Substitutions in a minibinder against a fungal secretory phospholipase A2

A valine on the face of a helix, with alanines nearby and charged residues farther out, marked the middle of this site on secretory phospholipase A2 from Pleosporales. All structures and binding changes described here were computed, and none was measured.

Target: MKSTILTTAFLAFTSLATAAVTPRQSSLQSITDNYVFSISISQFISNRNSKTGPAELDWDSDGCSSSPDNPFGFDFINSCYRHDFGYRNFKKQSRFTDANKARIDSNFKTDMFNQCKSENFQDACEATATVYYEAVKAFGKKRAVEILEARRARAKEVEKGNAD

Starting binder, 74 residues in four helices: MSEERIKEVVKFFKENGILELLKDVADNAMKENGMSPEEIEEYLIKKFKDQTGGDEEDIELFKVLLRIVLREFQ

Folding the sequences together gives this model.
């Protein structure tokens, strides 16, 4: 078959691309996908806390500085940890495509809405999660967090000035 | 939802910068869609209904938050 010969010659150069994904790298990608898309958030956090899995995994996270304080009880920090894990490891594995970004962002929304099911004020929680999700879609998470942190600093300055 | 509860949520959103983030989302949406503040209110309410399944308490809370934000454009 002529496409097989072209594939063989082209795959001799694209076999370098195939050889760039070793059995170790394929296992790493499969474990990453399982952690981001398949396990419960509770299991993900357990694995994060113990750093269970291949040493190549990147567990670093800027968090979600907009985590709700009491009295509202909206705690999205774990959702932000998984979202950061997805972004960082997909980038490190050269898999951070638009399609994979969309999948990771969609899981971020799901994780936050699932957290809201255990919150006392589910409607306020879902409003908060919606604002985060729309900001992530519009600006990306890193930019959205930067905007939010700058707005929090400005809001605290106004509150501090009003107090004294 | 009681008026006191709503005030607590508004205060929480202001203190954590979430209300300001909502303002930036609304501003971006108005620019991208060529919409006035009145038009974008209906648009964003529809998006919120899609995200939350249309619980009336959720929608009323989001209307209050959004109206606070949109008054700053007027």
């Amino acid at each position: 078959m002529k496409s097989t010969i072209l594939t063989t010659a082209f795959l001799a150069f694209t076999s370098l691309a195939t050889a760039a994904v070793t059995p170790r790298q394929s296992s790493l990608q499969s474990i990453t996908d399982n952690y981001v898309f398949s396990i419960s958030i509770s299991q993900f956090i357990s694995n994060r806390n113990s750093k269970t899995g291949p040493a190549e995994l990147d567990w670093d996270s800027d968090g979600c500085s907009s985590s709700p304080d009491n009295p509202f009880g909206f705690d999205f920090i774990n959702s932000c940890y998984r979202h950061d894990f997805g972004y960082r490891n997909f980038k490190k594995q050269s898999r951070f495509t638009d399609a994979n970004k969309a999948r990771i962002d969609s899981n971020f929304k799901t994780d936050m809405f699932n957290q809201c099911k255990s919150e006392n004020f589910q409607d306020a929680c879902e409003a908060t999660a919606t604002v985060y999700y729309e900001a992530v879609k519009a600006f990306g998470k890193k930019r959205a967090v930067e905007i939010l942190e700058a707005r929090r600093a400005r809001a605290k300055e106004v509150e501090k000035g009003n107090a004294d | 939802m009681s008026e006191e509860r709503i005030k607590e949520v508004v205060k929480f959103f202001k203190e954590n910068g979430i209300l300001e983030l909502l303002k930036d989302v609304a501003d971006n949406a108005m620019k991208e869609n060529g919409m006035s503040p009145e038009e974008i209110e209906e648009y964003l309410i529809k998006k919120f209904k899609d995200q939350t399944g249309g619980d009336e308490e959720d929608i009323e809370l989001f209307k209050v938050l959004l109206r606070i934000v949109l008054r700053e454009f007027q």

That valine, V131, lay against the binder's I18, L21 and L22. Toward one end of the site the target offered F121, D123 and E126, and toward the other F139 and R151. Each mutant was made from the best design so far, called the baseline.

The D27E, F48M, E72K mutant was predicted to bind more strongly than the starting design and became the baseline. In helix 3, F48 had rested on the target's T130, which methionine only grazed. Positions 27 and 72 made no lasting contact before or after, so the contacts did not explain the gain.

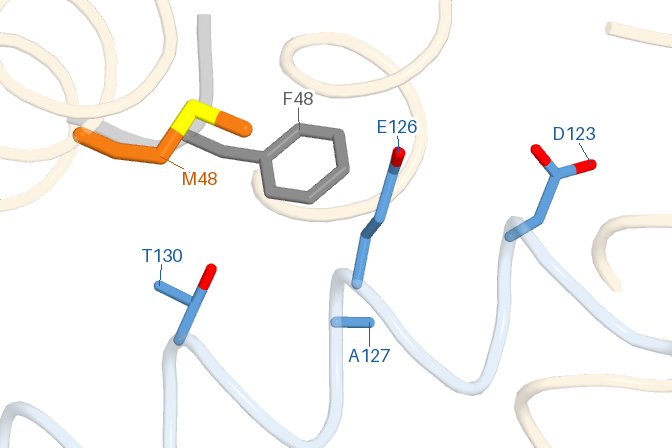
F48M near the target's E126, A127 and T130, with the old side chain gray, the new one orange and target residues blue. The close-ups each come from a single predicted structure, whose polar contacts are dashed; only those that persist from model to model count as bonds in the text.

Set against the baseline, L21A, D24S, Q51L was far inferior in modelled binding and could not be placed reliably. L21 had nestled among the target's V131, A135, I147 and L148, D24 had paired with its R151, and Q51 had hydrogen-bonded to its K109 and E134. Giving up hydrophobic bulk, charge or a polar amide could each have mattered.

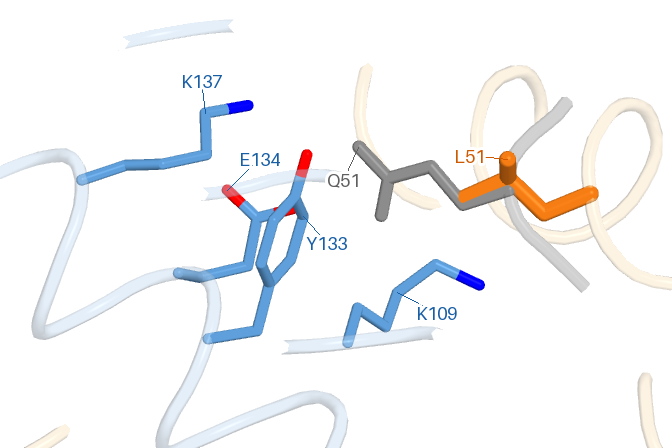
Q51L laid onto the earlier pose, near the target's K109, Y133 and E134.

Next came K14R, Q51S, L65V, whose predicted binding was weaker than the baseline's. S51 hydrogen-bonded to the target's K109 and touched F113, but no longer reached Y133 or E134. The binder's K47 also lost its salt bridge to that glutamate, although its Y43 gained a hydrogen bond there. Positions 14 and 65 had made only glancing contacts.

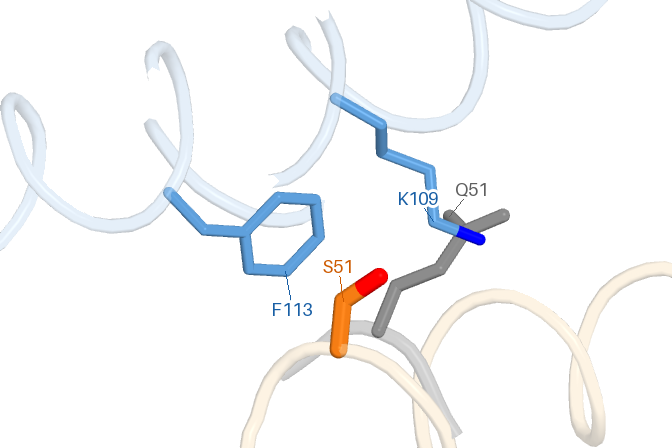
Q51S by the target's K109 and F113, with the old binder laid onto the new pose.

The M1R, E15D, E20L complex was computed to hold together far less tightly, with no dependable binding geometry. M1 had touched the target's D123, E15 had sat near its like-charged E159, and E20 had leaned on its R151. Removing an acid beside that arginine was one plausible cost.

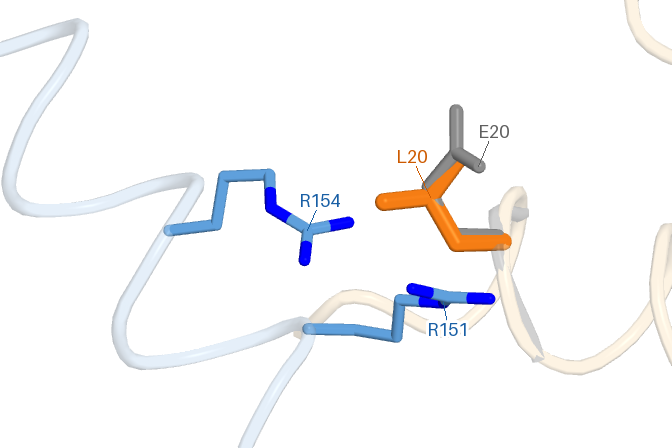
E20L near the target's R151 and R154.

For F13M, V25L, Q51W, L61M, the modelled interface bound far worse. F13 had covered the target's A127, T128 and V131, whereas methionine kept only A127, and L25 lost the target's A135. W51 found packing that included the target's M112 and A129, but gave up glutamine's hydrogen bonds, and the binder's K47 lost its salt bridge. M61 stayed on the target's D123. Together, the losses apparently outweighed the new packing.

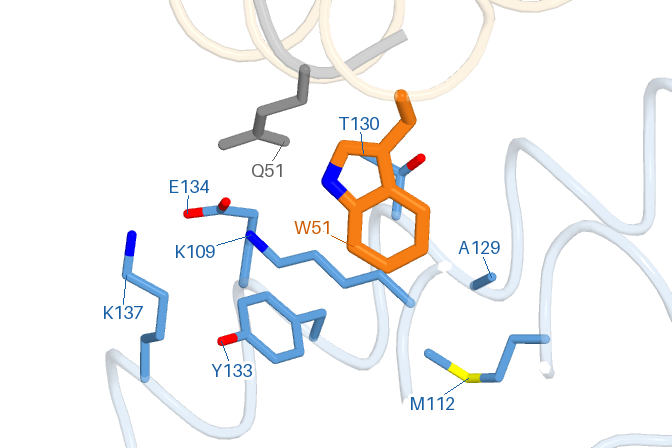
Q51W among the target's K109, M112, A129 and Y133.

R5H alone was expected to show far weaker binding than the baseline, and it yielded no trustworthy complex. The helix 1 arginine had lain along the target's F121 while forming a salt bridge with D123. Histidine, shorter and mostly neutral, probably could not do both jobs.

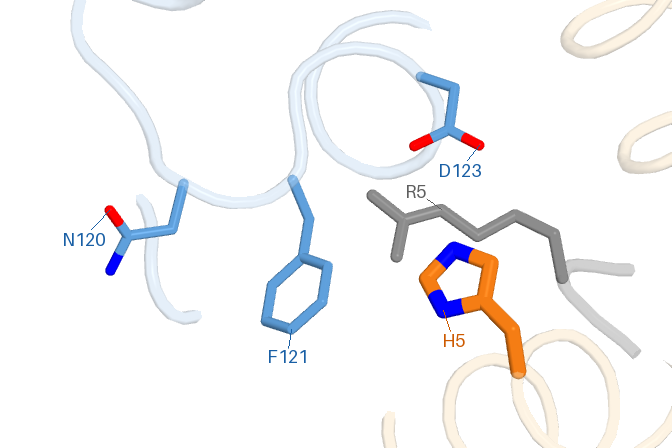
R5H near the target's N120, F121 and D123.

Compared with the baseline, R5N, E8M, F13I, L21W came out far inferior in predicted binding, its placement uncertain. E8 had only brushed the target, but the other substitutions removed the binder's salt-bridging arginine and a central aromatic ring, and put tryptophan where leucine had fitted. Crowding against the target's V131 and A135 was possible, though not tested separately.

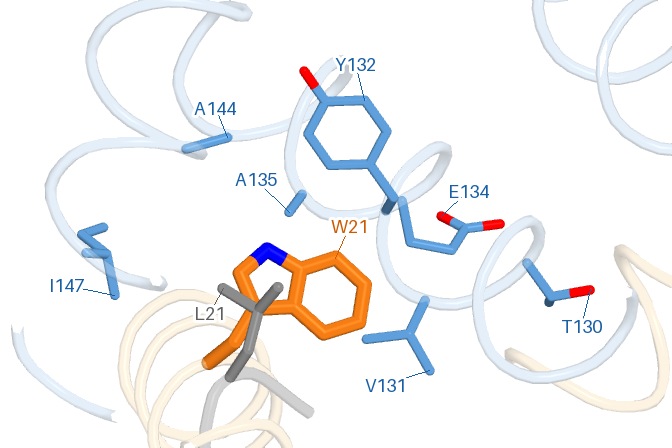
L21W laid onto the earlier pose, near the target's V131, A135 and I147.

E20Q was assessed on its own, and its computed binding was far weaker, without a settled pose. Glutamine is about the size of the glutamate that had rested on the target's R151. This suggested that negative charge mattered at this helix 2 position, even though the baseline showed no salt bridge from it.

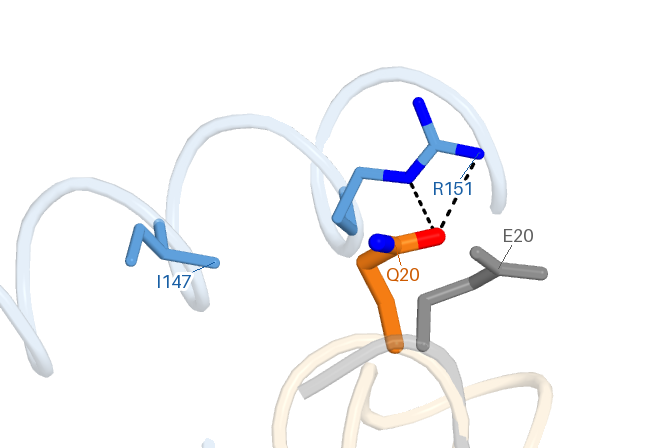
E20Q near the target's I147 and R151.

With T52S, the complex was predicted to bind far less tightly, and no reliable arrangement emerged. T52, in helix 3, had only skimmed the target's K109, F113 and T130. Such light contacts did not explain why losing a methyl group cost so much.

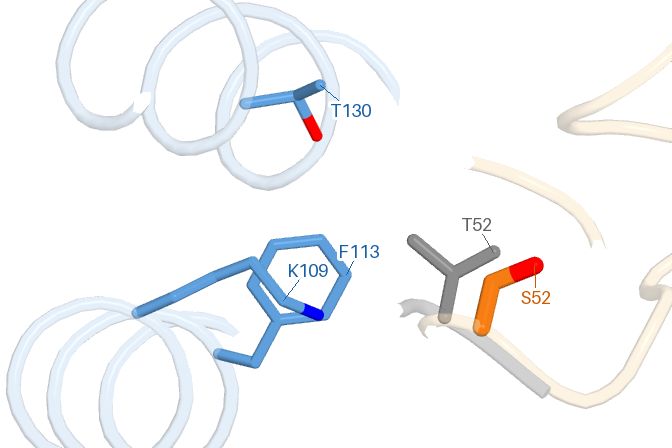
T52S laid onto the earlier pose, near the target's K109, F113 and T130.

For R5I, V25K, Q51M, predicted binding was far worse and the interface poorly defined. Isoleucine could not reproduce R5's salt bridge, nor methionine the side-chain hydrogen bonding of Q51. Lysine brought a long, charged chain to where V25 had fitted against the target's E134 and A135. No single substitution could be blamed.

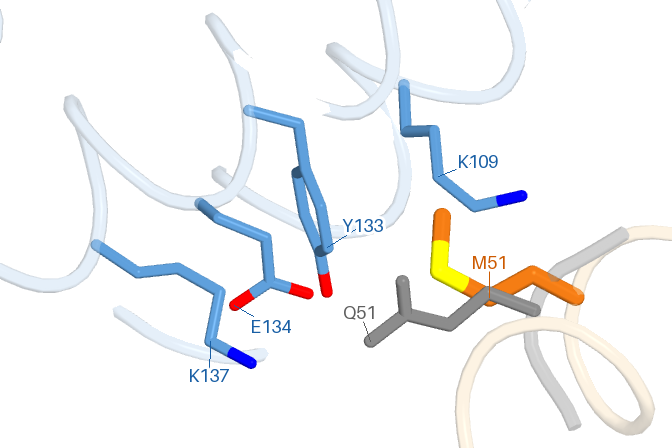
Q51M laid onto the earlier pose, near the target's K109, Y133 and E134.

The F13V, G17A, L22V mutant was expected to bind far more weakly, and it did not dock convincingly. Both F13 and L22 had touched the target's V131, so shrinking them may have left it poorly covered. The loop residue G17 had lain close to the target's L148, R151 and R152, perhaps with little room for a methyl group.

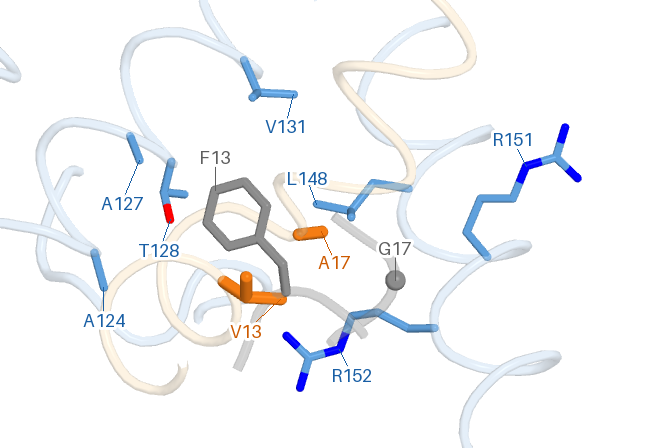
F13V and G17A laid onto the earlier pose, near the target's T128, V131, L148 and R152.

Against the baseline, V9W, F13M, D24Q, K47Y proved far inferior in modelled binding and gave no credible pose. It removed the charges through which D24 and K47 had paired with the target's R151 and E134, respectively. It also replaced F13's ring and greatly enlarged V9, which had sat against the target's F121 and A124. Any of these might have contributed.

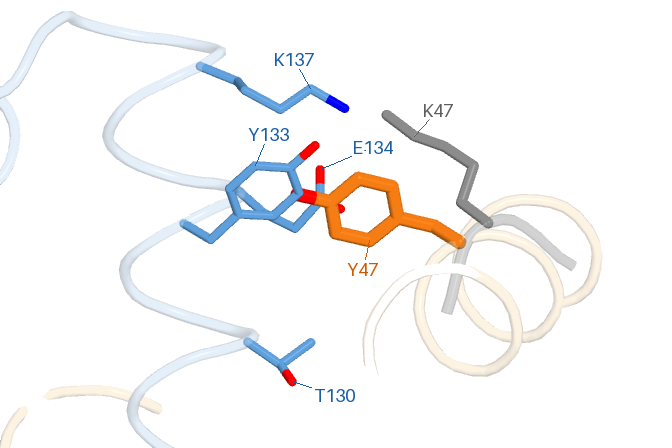
K47Y laid onto the earlier pose, near the target's Y133, E134 and K137.

V9L was assessed singly, and its predicted binding was far weaker than the baseline's. Leucine kept the target's A124 but lost F121, and over in helix 3 the binder's K47 lost its salt bridge. The longer side chain may have shifted how the whole binder sat.

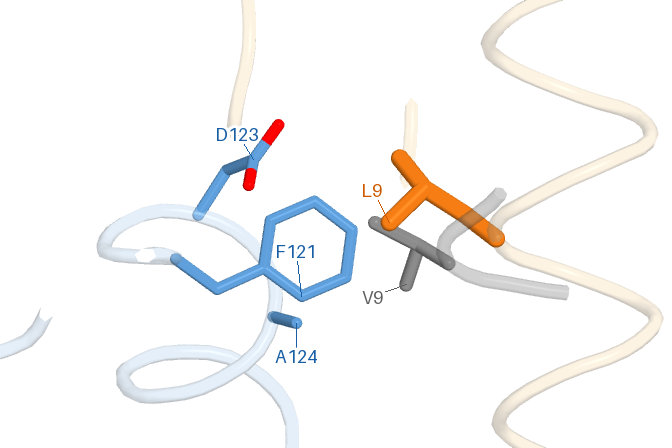
V9L near the target's F121, D123 and A124.

The D58Q complex was computed to bind far more tightly, and this mutant became the baseline. In helix 4, D58 had sat close to the target's acidic D123 and E126. Glutamine instead hydrogen-bonded to the target's backbone at D123 and A127. Trading a repelled charge for a neutral hydrogen-bond donor likely explained the gain, even though the binder's D55 and E57 now lay near those same acids.

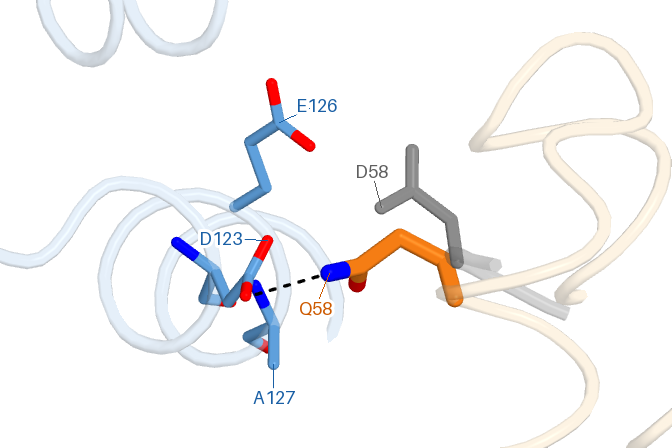
D58Q near the target's D123, E126 and A127.

For L65I, the modelled interface bound worse than the new baseline's. Neither side chain held a contact with the target, though the binder's E15 stopped packing against the target's E159. The contacts offered no direct explanation, but a beta-branched residue may have suited helix 4 less well.

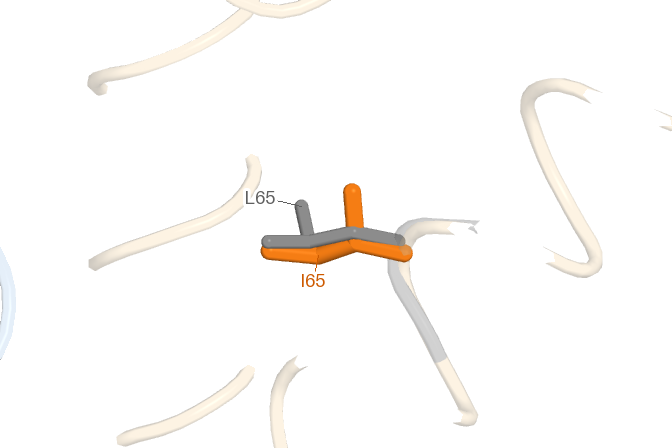
L65I, with no target residue close enough to draw.

The E20D, A29M, K47E, Q51M mutant was predicted to show stronger binding, and all four substitutions were carried forward. D20 kept both the negative charge and the contact with the target's R151, while M29 just brushed the target's E134.

The larger rearrangement was in helix 3. K47 had paired with the target's E134 beside the like-charged K137, whereas E47 paired with the target's K109, though it remained near E134. M51 gave up the hydrogen bond to E134 and lay against the target's K109 and F113. The binder's Y43 and L44 now packed against that glutamate, Y43 hydrogen-bonded to the target's K137, and the binder's D55 and E57 no longer sat near target acids. Q51M had also appeared in a mutant that fared far worse, so its own contribution remained unclear.

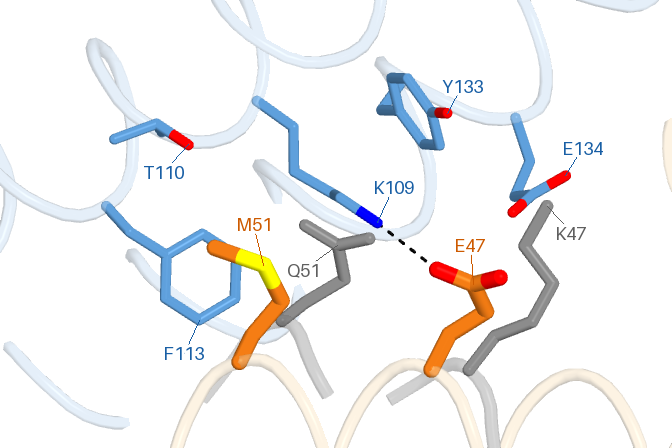
Q51M and K47E near the target's K109, F113 and E134, with the old binder laid onto the new pose.

Set against this baseline, L21D was far inferior in predicted binding and had no reliable placement. Aspartate put a charge where leucine had filled the hydrophobic patch formed by the target's V131, A135, I147 and L148. That probably sacrificed packing and added the cost of stripping water from a carboxylate.

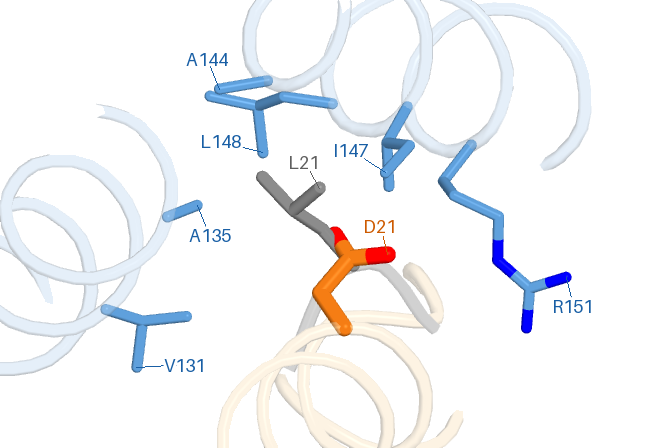
L21D among the target's V131, A135, I147 and L148.

The best design overall carried E20D, D27E, A29M, K47E, F48M, Q51M, D58Q and E72K. It was predicted to bind far better than the start, with a confidently modelled interface.

Final binder: MSEERIKEVVKFFKENGILDLLKDVAENMMKENGMSPEEIEEYLIKEMKDMTGGDEEQIELFKVLLRIVLRKFQ

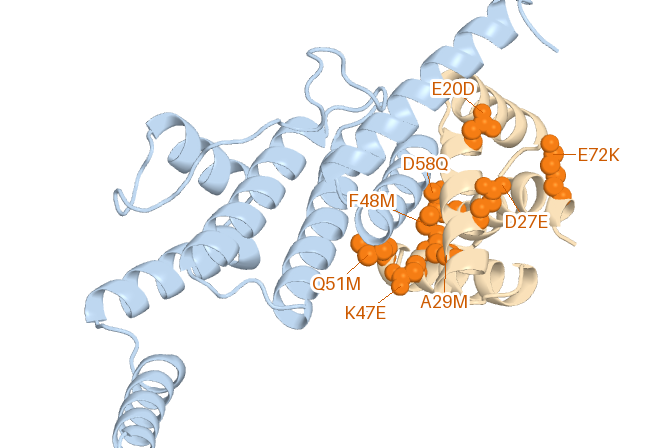
The final complex, with the target pale blue, the binder pale orange and side chains that differ from the start as orange spheres.

Taken together, the predictions favored a hydrophobic center over the target's V131, supplied by the binder's F13, I18, L21, L22 and F62, with the most direct evidence for leucine at 21. Around it they favored matched charges: arginine at binder position 5 for the target's F121 and D123, and acids at 20 and, less certainly, 24 for its R151. The clearest gain came from a neutral hydrogen-bond donor at 58. Glutamate at 47 and methionine at 51 suited the surface around the target's K109 and F113, though that evidence came only from a combined mutant.

The predictions disfavored an acid at binder position 58, aspartate at 21 and loss of the charge at 20. They also penalized V9L, T52S and, less heavily, L65I, so they favored keeping valine, threonine and leucine there, however conservative the replacements looked.